# Editing an antibody Fv against a Ruminobacter dehydratase

The target, 3-hydroxymyristoyl/3-hydroxydecanoyl-(acyl carrier protein) dehydratase from Ruminobacter: MNLPDFGKSEVSENSLRIQARFPEKLDWFNGHFEYRKIFPGVGQLYVISRLAEKFFGINLNTDGVSFDTVKYNHMIFPETEAVISISVGNGSLSFVIADASDESMIYSQGKISFGK

The starting Fv: VH: EVQLLESGGGLVQPGGSLRLSCAASGFTIEDYDMSWVRQAPGKGLEWVSSIDSDIGMDYYADSVKGRFTISRDNSKNTLYLQMNSLRAEDTAVYYCARILDAFTTSEDDQDVWGQGTTVTVSS VL: QAVLTQPASLSASPGASASLTCTLRSGLNAGGYTIYWYQQKPGSPPQYLLRYSSDSNKQQGSGVPSRFSGSKDASANAGILLISGLQSEDEADYYCMIRHIAAWVFGGGTKLTVL

Predicted starting complex, target first:
Amino acid sequence: MNLPDFGKSEVSENSLRIQARFPEKLDWFNGHFEYRKIFPGVGQLYVISRLAEKFFGINLNTDGVSFDTVKYNHMIFPETEAVISISVGNGSLSFVIADASDESMIYSQGKISFGK
Amino acid sequence: EVQLLESGGGLVQPGGSLRLSCAASGFTIEDYDMSWVRQAPGKGLEWVSSIDSDIGMDYYADSVKGRFTISRDNSKNTLYLQMNSLRAEDTAVYYCARILDAFTTSEDDQDVWGQGTTVTVSS
Amino acid sequence: QAVLTQPASLSASPGASASLTCTLRSGLNAGGYTIYWYQQKPGSPPQYLLRYSSDSNKQQGSGVPSRFSGSKDASANAGILLISGLQSEDEADYYCMIRHIAAWVFGGGTKLTVL
Repeated sequence: MNLPDFGKSEVSENSLRIQARFPEKLDWFNGHFEYRKIFPGVGQLYVISRLAEKFFGINLNTDGVSFDTVKYNHMIFPETEAVISISVGNGSLSFVIADASDESMIYSQGKISFGK
Repeated sequence: EVQLLESGGGLVQPGGSLRLSCAASGFTIEDYDMSWVRQAPGKGLEWVSSIDSDIGMDYYADSVKGRFTISRDNSKNTLYLQMNSLRAEDTAVYYCARILDAFTTSEDDQDVWGQGTTVTVSS
Repeated sequence: QAVLTQPASLSASPGASASLTCTLRSGLNAGGYTIYWYQQKPGSPPQYLLRYSSDSNKQQGSGVPSRFSGSKDASANAGILLISGLQSEDEADYYCMIRHIAAWVFGGGTKLTVL
């Protein structure tokens, strides 16, 4: 299991807002810390990349992709409920992973440039 | 060898229902995104519906939303399309397809299409 | 207004090259998309030819001759299917496809005639 449990989504030509729960059974939680399970930054980018392809057909696993300003503000623990927001611009994609009950609590955010 | 075989097409009156089946062999259907694509006589290809292997969502073309339901039975390795409230414009050959996305590893490099099953909606 | 636009027909001589275009509508950037190409002959299902994201992320379909290749033309906002050394069996309908708003979207198709 490499992806969260996804829930309700709102999608348009250039935006996605989707609910996501990070169950403890996800493989990303295993082997990172002996006493604490954390969903790693690389896993978060994997989730963003899968959503970008599924919802916008944007391939972030290719030449000319740059992960520009990625910030990991807070750790994602098992059973975290989040809202993932993606906005697609001209040659770029922005994302925010925020807490579902308090969207001012941002787990991570960033901008990805593509199309080069 | 990887194969897809559609069945369940036929002649149906407007407002009727059909269920299409797609038997998969040579791979485990639950591990892949699966799609239905149709082609009306003399027309191009039109995507109908997909079921997702990793995000866990079902997707539908606007023209079929609320009338068609995609599903699969992993124990039978079979994809389904339940078609309700059929209309004349649903008349087409329906293809089952395994379409690989850009995250596919190089070893899984074959999209696979079935031979199609014909649905005719006519009075 | 169509997401993908393909010319309805194209003709070329045996041995020549054909360049089939798949234009994305204004507001979409072809450079960000994986563009899939399919060949269909009368009475047969579509057959996968290739997909192209970039030179480092592309895939030739199994058994598809190397004379079929994909590329992009950024100035035209388009994907390109190049068929070199045209043969009579290349006469077919050709469809491009992308993923857009969770949907797979096909172009209208190009009928290639080899004269």

The site comprised a target helix bearing Arg50, Glu53 and Lys54, the following loop from Gly57 to Asp63, and a patch around Glu13. Binder residues are marked HC (heavy chain) or LC (light chain) and numbered sequentially along each chain; unmarked residues are the target's. All structures and binding effects were computed, not measured, and may be mistaken.

Each step edited the baseline, the best design up to that point, and only improvements were carried forward.

## Step 1: LC Ser56

Arginine went in place of LC Ser56, which hydrogen-bonded to Asp63. The predicted affinity about equalled the baseline's. Arginine rested against Asp63 without forming a salt bridge, apparently an even trade.

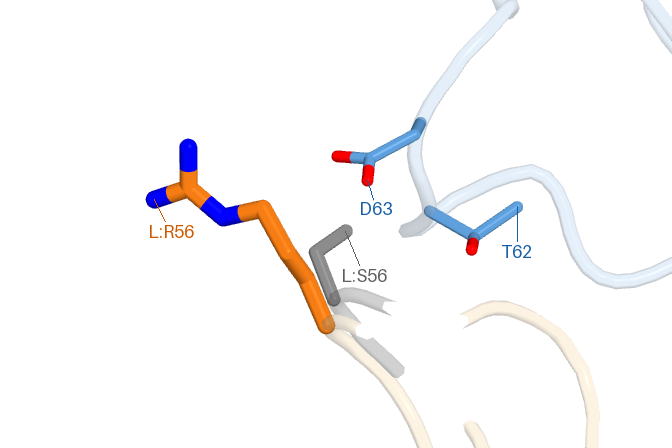
Arginine (orange) in place of LC Ser56 (gray), with target Thr62 and Asp63 (blue). Here and below, any dashes link polar atoms that lie close in one sampled model; some don't hold up in repeat predictions, and the text doesn't count them.

## Step 2: LC Leu28

Proline went in place of LC Leu28, which only grazed Glu13. The variant's modelled binding underperformed the baseline. Proline made no lasting contact, and LC Arg25 lost its salt bridge to Glu13, perhaps because the rigid ring reshaped CDR-L1.

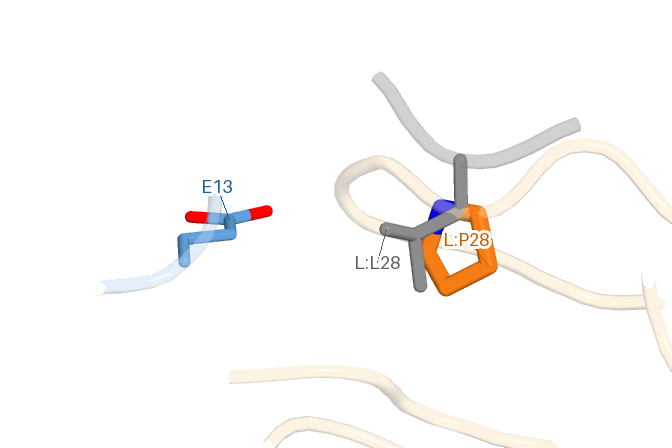
Proline in place of LC Leu28, with target Glu13.

## Step 3: LC Ser54

Glycine went in place of LC Ser54, which hydrogen-bonded to Thr62. The edit was predicted to leave the Fv binding more tightly, and it entered the baseline. Glycine bonded to Thr62 through its backbone, LC Ser53 settled against Thr62, and LC Asp55 and LC Ser56 gained hydrogen bonds to Asp63. Glycine's flexibility probably let CDR-L2 fit the target loop more closely.

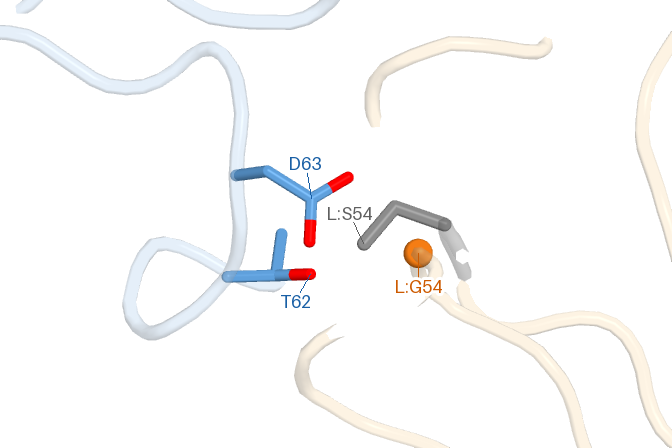
Glycine in place of LC Ser54, with target Thr62 and Asp63.

## Step 4: HC Phe103 and LC Ile101

This step put tyrosine in place of HC Phe103 and valine in place of LC Ile101. The phenylalanine lay against Ser49, Arg50 and Asn61; the isoleucine touched Val11, Ser12 and Glu13 and shared a backbone hydrogen bond with Phe55.

With both edits introduced, computed binding improved, and both were kept. Tyrosine added contact with Glu53, valine kept the Phe55 bond but left Val11, and HC Ala102 lost its bond to Glu53. Broader coverage of the helix may have helped, but neither edit could be credited alone.

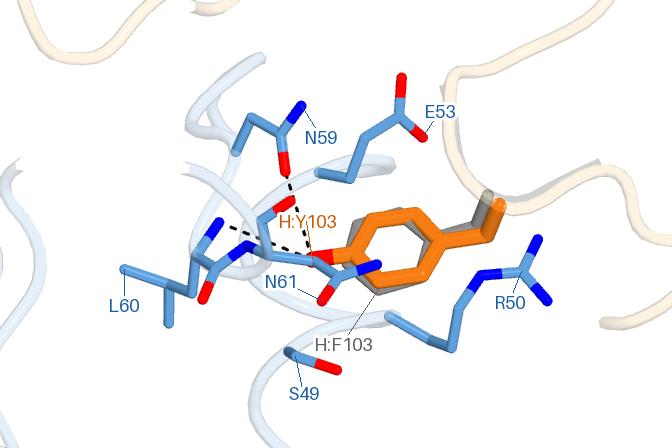
Tyrosine in place of HC Phe103, with target Ser49, Arg50, Glu53 and Asn61.

## Step 5: LC Asn57

Arginine went in place of LC Asn57, which hydrogen-bonded to the Asn61 backbone and touched Thr62. The variant was predicted to associate less readily than the baseline. Arginine kept both contacts and packing grew elsewhere, but hydrogen bonds from LC Thr34 to Asn59 and LC Ser56 to the Asp63 backbone disappeared. Its bulk may have disturbed the fit.

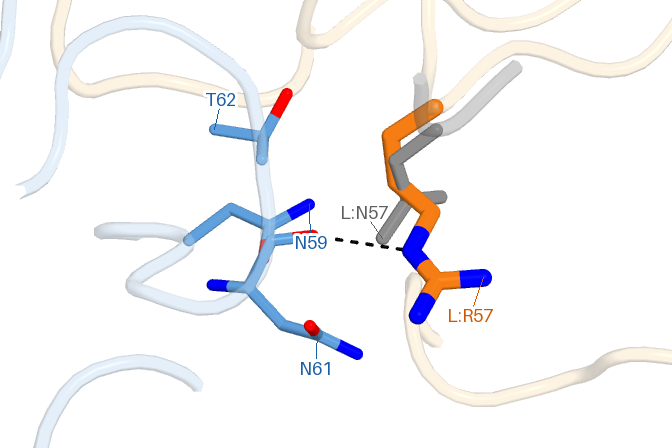
Arginine in place of LC Asn57, with target Asn59, Asn61 and Thr62.

## Step 6: LC Gly31 and LC Arg99

Asparagine went in place of LC Gly31, which skimmed Gly115, and histidine in place of LC Arg99, which formed a salt bridge with Glu53 and lay against Lys54, bonding to its backbone. The pair's predicted affinity trailed the baseline's.

Asparagine hydrogen-bonded to the Gly115 backbone and histidine to the Glu53 backbone, but the salt bridge and some neighbouring CDR-L3 packing vanished. Those losses plausibly dominated, though the edits were not separated.

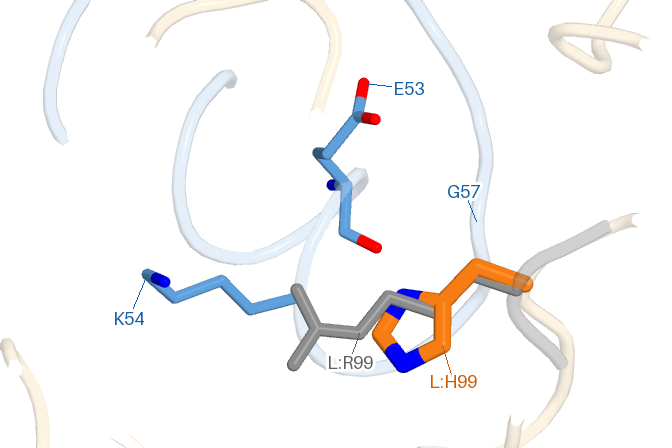
Histidine in place of LC Arg99, with target Glu53, Lys54 and Gly57.

## Step 7: LC Val101

Serine went in place of LC Val101, which touched Ser12 and Glu13 and bonded backbone to backbone with Phe55. Modelled binding roughly paralleled the baseline. Serine lost the packing but kept the bond, and other residues gained contacts, suggesting that the backbone mattered most here.

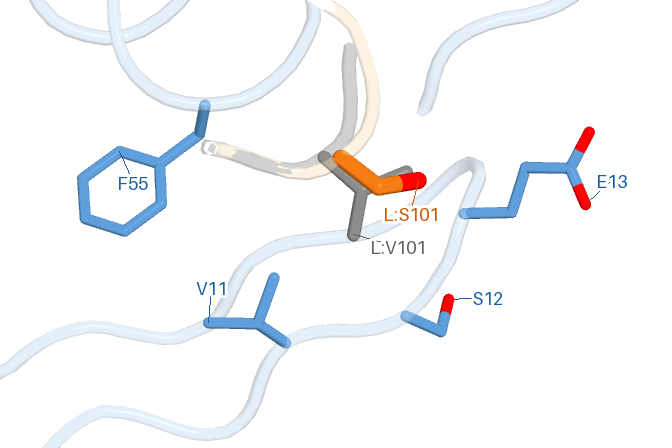
Serine in place of LC Val101, with target Val11, Ser12, Glu13 and Phe55.

## Step 8: HC Tyr103 and LC Arg99

This step put arginine in place of HC Tyr103, which covered Ser49, Arg50, Glu53 and Asn61, and asparagine in place of LC Arg99, the partner of Glu53 and Lys54. In the prediction, the edits left the Fv binding far less tightly.

The new arginine faced the like charge of Arg50, asparagine engaged only Gly57, and HC Asp52 lost its salt bridge to Lys54. Repulsion and lost charge pairing could both have contributed.

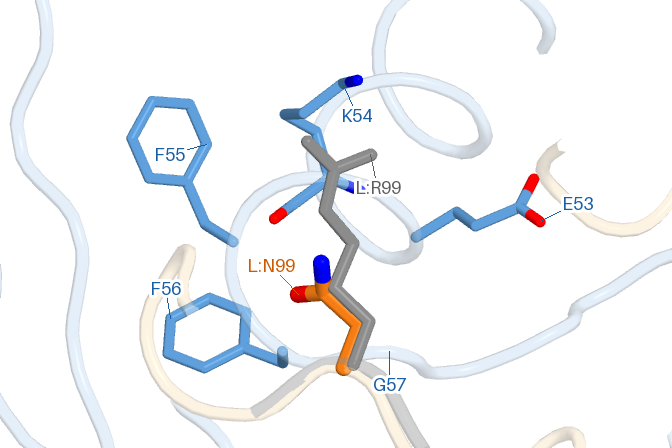
Asparagine in place of LC Arg99, with target Glu53 through Gly57.

## Step 9: LC Asn57

Leucine went in place of LC Asn57, the hydrogen-bond partner of the Asn61 backbone. With leucine introduced, computed binding weakened sharply. It lay against Asn59 and Thr62 but could not supply that bond, a likely cost. LC Asp55 also came close to the similarly charged Asp63.

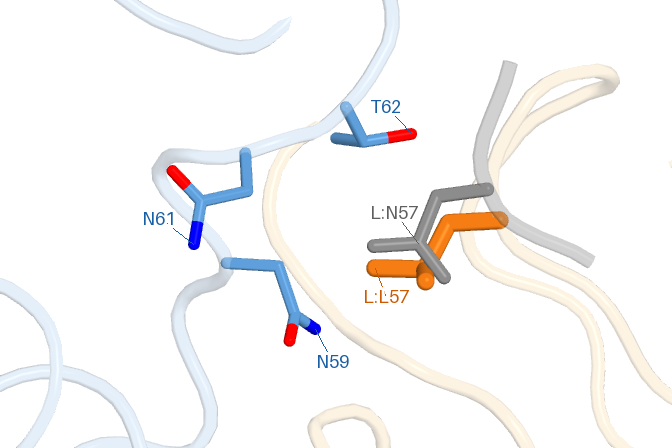
Leucine in place of LC Asn57, with target Asn59, Asn61 and Thr62.

## Step 10: LC Gly31 and LC Asn57

Glutamate went in place of LC Gly31, which brushed Gly115, and glutamine in place of LC Asn57, which met Asn61 and Thr62. The variant was predicted to associate far less readily than the baseline.

Glutamate hardly engaged the target. Glutamine kept the Asn61 bond and added one to Asn59, while LC Ser53 lost contact with Thr62. These changes did not explain so large a drop or single out either edit.

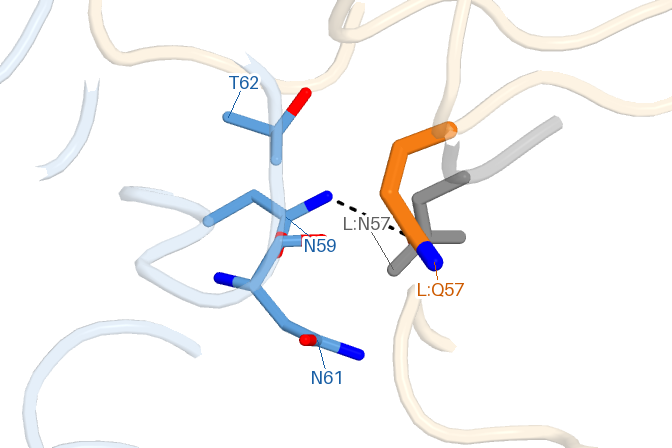
Glutamine in place of LC Asn57, with target Asn59, Asn61 and Thr62.

## Step 11: LC Arg99

Glutamate went in place of LC Arg99, which paired with Glu53 and bonded to the Lys54 backbone. The predicted affinity fell far behind the baseline's. Both interactions disappeared, as did the salt bridge from HC Asp54 to Lys54. Glutamate still touched Lys54, but probably repelled nearby Glu53.

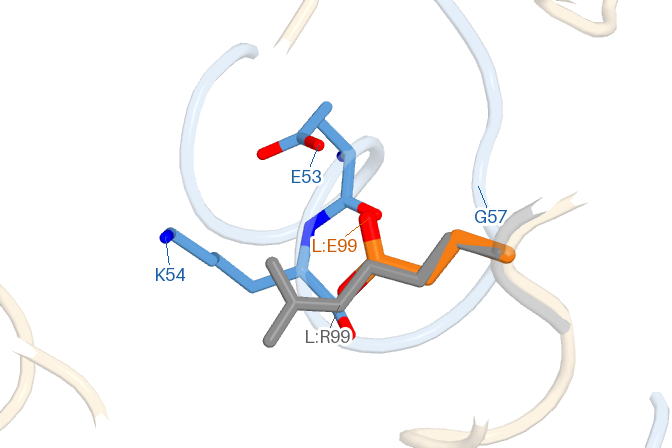
Glutamate in place of LC Arg99, with target Glu53, Lys54 and Gly57.

## Step 12: LC Ser53

Methionine went in place of LC Ser53, which hydrogen-bonded to Asn59 and touched Thr62. Modelled binding greatly underperformed the baseline. Methionine touched both without bonding, and the next three LC residues lost backbone hydrogen bonds to Thr62 and Asp63. The longer side chain likely wedged the loops apart.

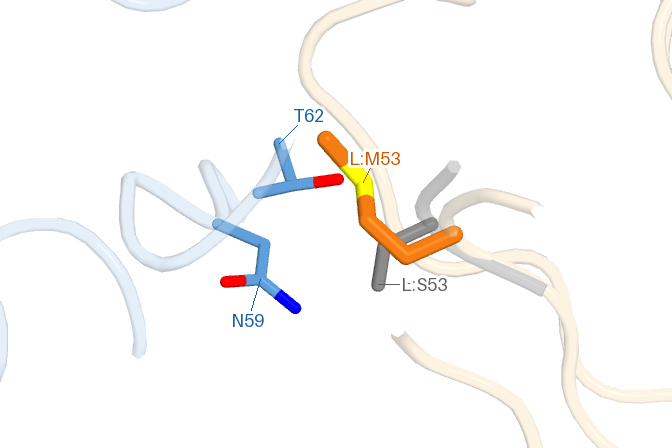
Methionine in place of LC Ser53, with target Asn59 and Thr62.

## Step 13: LC Gly32

Valine went in place of LC Gly32, which shared a backbone hydrogen bond with Asn59. The edit was predicted to leave the Fv binding less tightly. Valine reached Ile58 and Phe114 but lost the bond, suggesting that its branched side chain kept the backbones apart.

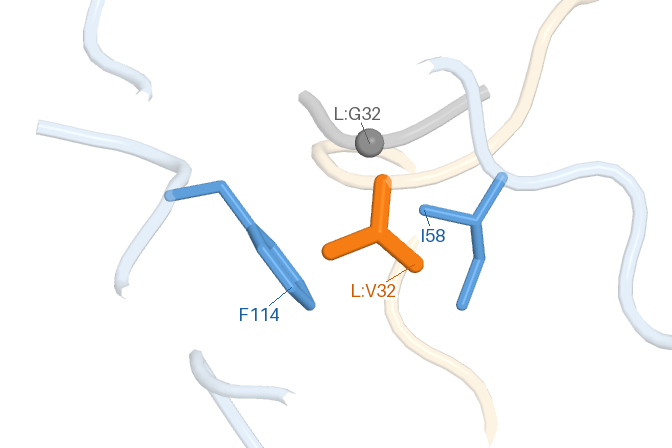
Valine in place of LC Gly32, with target Ile58 and Phe114.

## Step 14: HC Tyr103

Glutamate went in place of HC Tyr103, which lay across Ser49, Arg50, Glu53 and Asn61. With this edit, computed binding stayed about the same. Glutamate gained a salt bridge to Arg50 and hydrogen bonds to Glu53 and Asn61, perhaps offset by repulsion from Glu53.

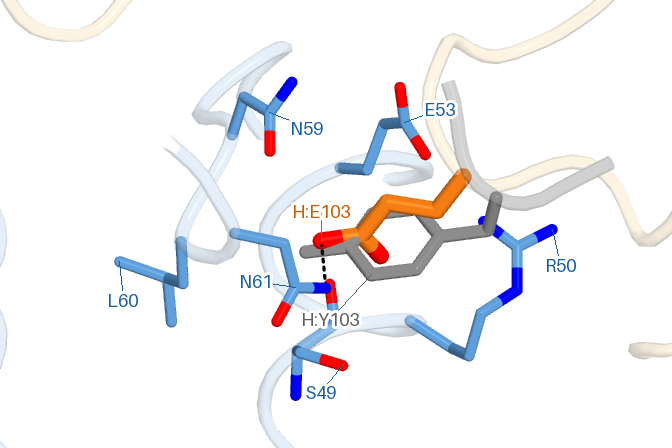
Glutamate in place of HC Tyr103, with target Ser49, Arg50, Glu53 and Asn61.

## Step 15: LC Tyr33

Arginine went in place of LC Tyr33, which rested on Gly57. The variant was predicted to associate more readily than the baseline and replaced it.

Arginine hydrogen-bonded to the Phe56 backbone and touched Gly57 and Ile58. LC Thr34 exchanged its Asn59 bond for a backbone bond with Gly57, and LC Tyr36 bonded to Glu53. A long, flexible hydrogen-bond donor probably suited this stretch of accessible backbone.

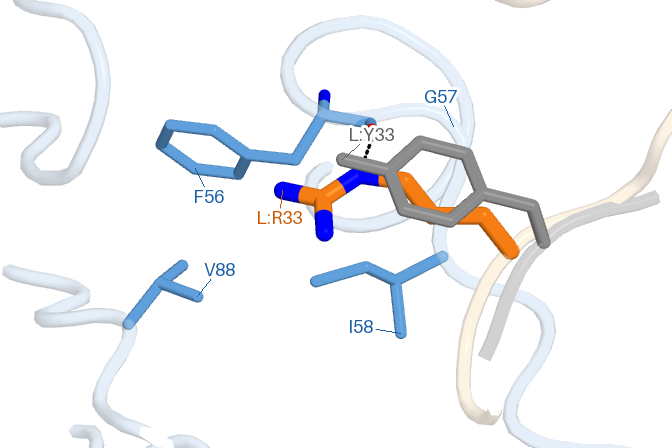
Arginine in place of LC Tyr33, with target Phe56, Gly57, Ile58 and Val88.

## Step 16: LC Ser53

Lysine went in place of LC Ser53, which still bonded to Asn59 and touched Thr62. The predicted affinity trailed the baseline's. Lysine reached the Asn59 backbone, but bonds from LC Gly54 to Thr62, LC Thr34 to Gly57 and LC Tyr36 to Glu53 were lost. As with methionine, the space seemed too tight.

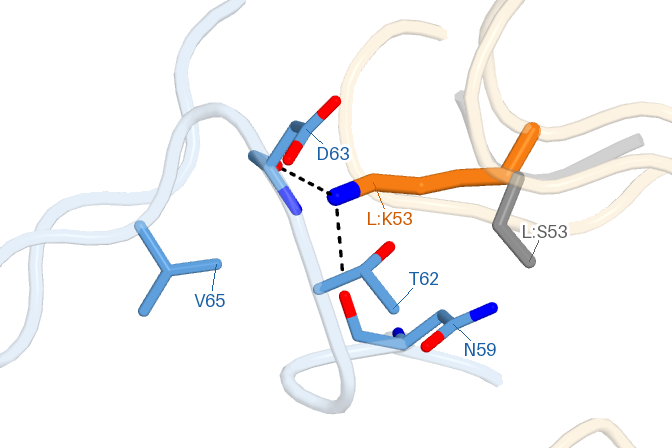
Lysine in place of LC Ser53, with target Asn59, Thr62, Asp63 and Val65.

## Step 17: HC Tyr103

Aspartate went in place of HC Tyr103, which now touched Ser49, Arg50 and Glu53. Modelled binding roughly paralleled the baseline, so tyrosine stayed. Aspartate hydrogen-bonded to Asn61 and, through its backbone, to Glu53, possibly balancing lost helix packing and the nearby negative charge of Glu53.

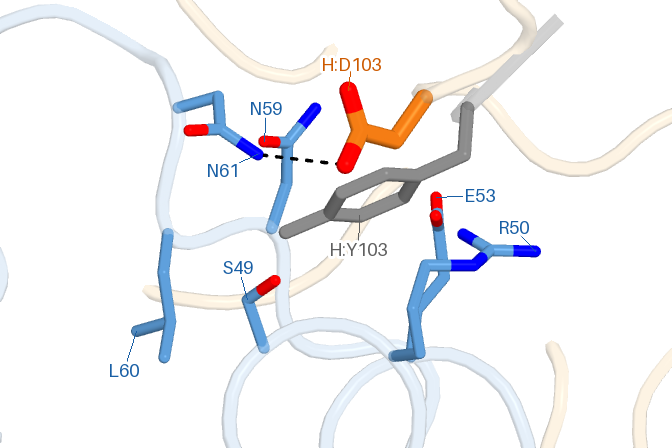
Aspartate in place of HC Tyr103, with target Ser49, Arg50, Glu53 and Asn61.

## The best design

The step 15 design was best overall and was predicted to bind far better than the start, with a confidently modelled interface. It carried tyrosine in place of HC Phe103, arginine in place of LC Tyr33, glycine in place of LC Ser54 and valine in place of LC Ile101.

Its sequence: VH: EVQLLESGGGLVQPGGSLRLSCAASGFTIEDYDMSWVRQAPGKGLEWVSSIDSDIGMDYYADSVKGRFTISRDNSKNTLYLQMNSLRAEDTAVYYCARILDAYTTSEDDQDVWGQGTTVTVSS VL: QAVLTQPASLSASPGASASLTCTLRSGLNAGGRTIYWYQQKPGSPPQYLLRYSGDSNKQQGSGVPSRFSGSKDASANAGILLISGLQSEDEADYYCMIRHVAAWVFGGGTKLTVL

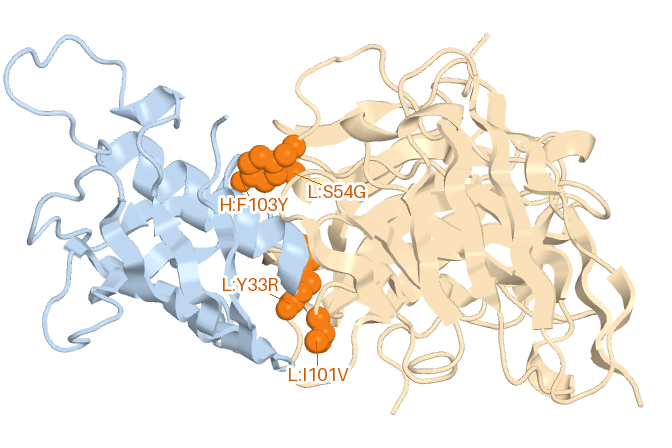
The final complex, with the target pale blue, the binder pale orange and side chains that differ from the start as orange spheres.

## What the predictions favored

At the helix, the models favored complementary charge. HC Asp33, HC Asp52, HC Asp54 and HC Asp101, none of them edited, paired with Lys54, and the last two also with Arg50. Arginine was preferred at LC 99, beside Glu53 and the Lys54 backbone.

Along the target loop, the predictions favored close hydrogen bonding: glycine at LC 32 and LC 54, small polar serine at LC 53, asparagine at LC 57, and arginine reaching the backbone from LC 33. There was more freedom at HC 103, where tyrosine, glutamate and aspartate fared alike, and at LC 101, which accepted valine or serine.

The predictions argued against an acid at LC 99, long side chains at LC 53, leucine or arginine at LC 57, valine at LC 32 and proline at LC 28. Added packing generally did not repay the loss of hydrogen bonds to the target loop.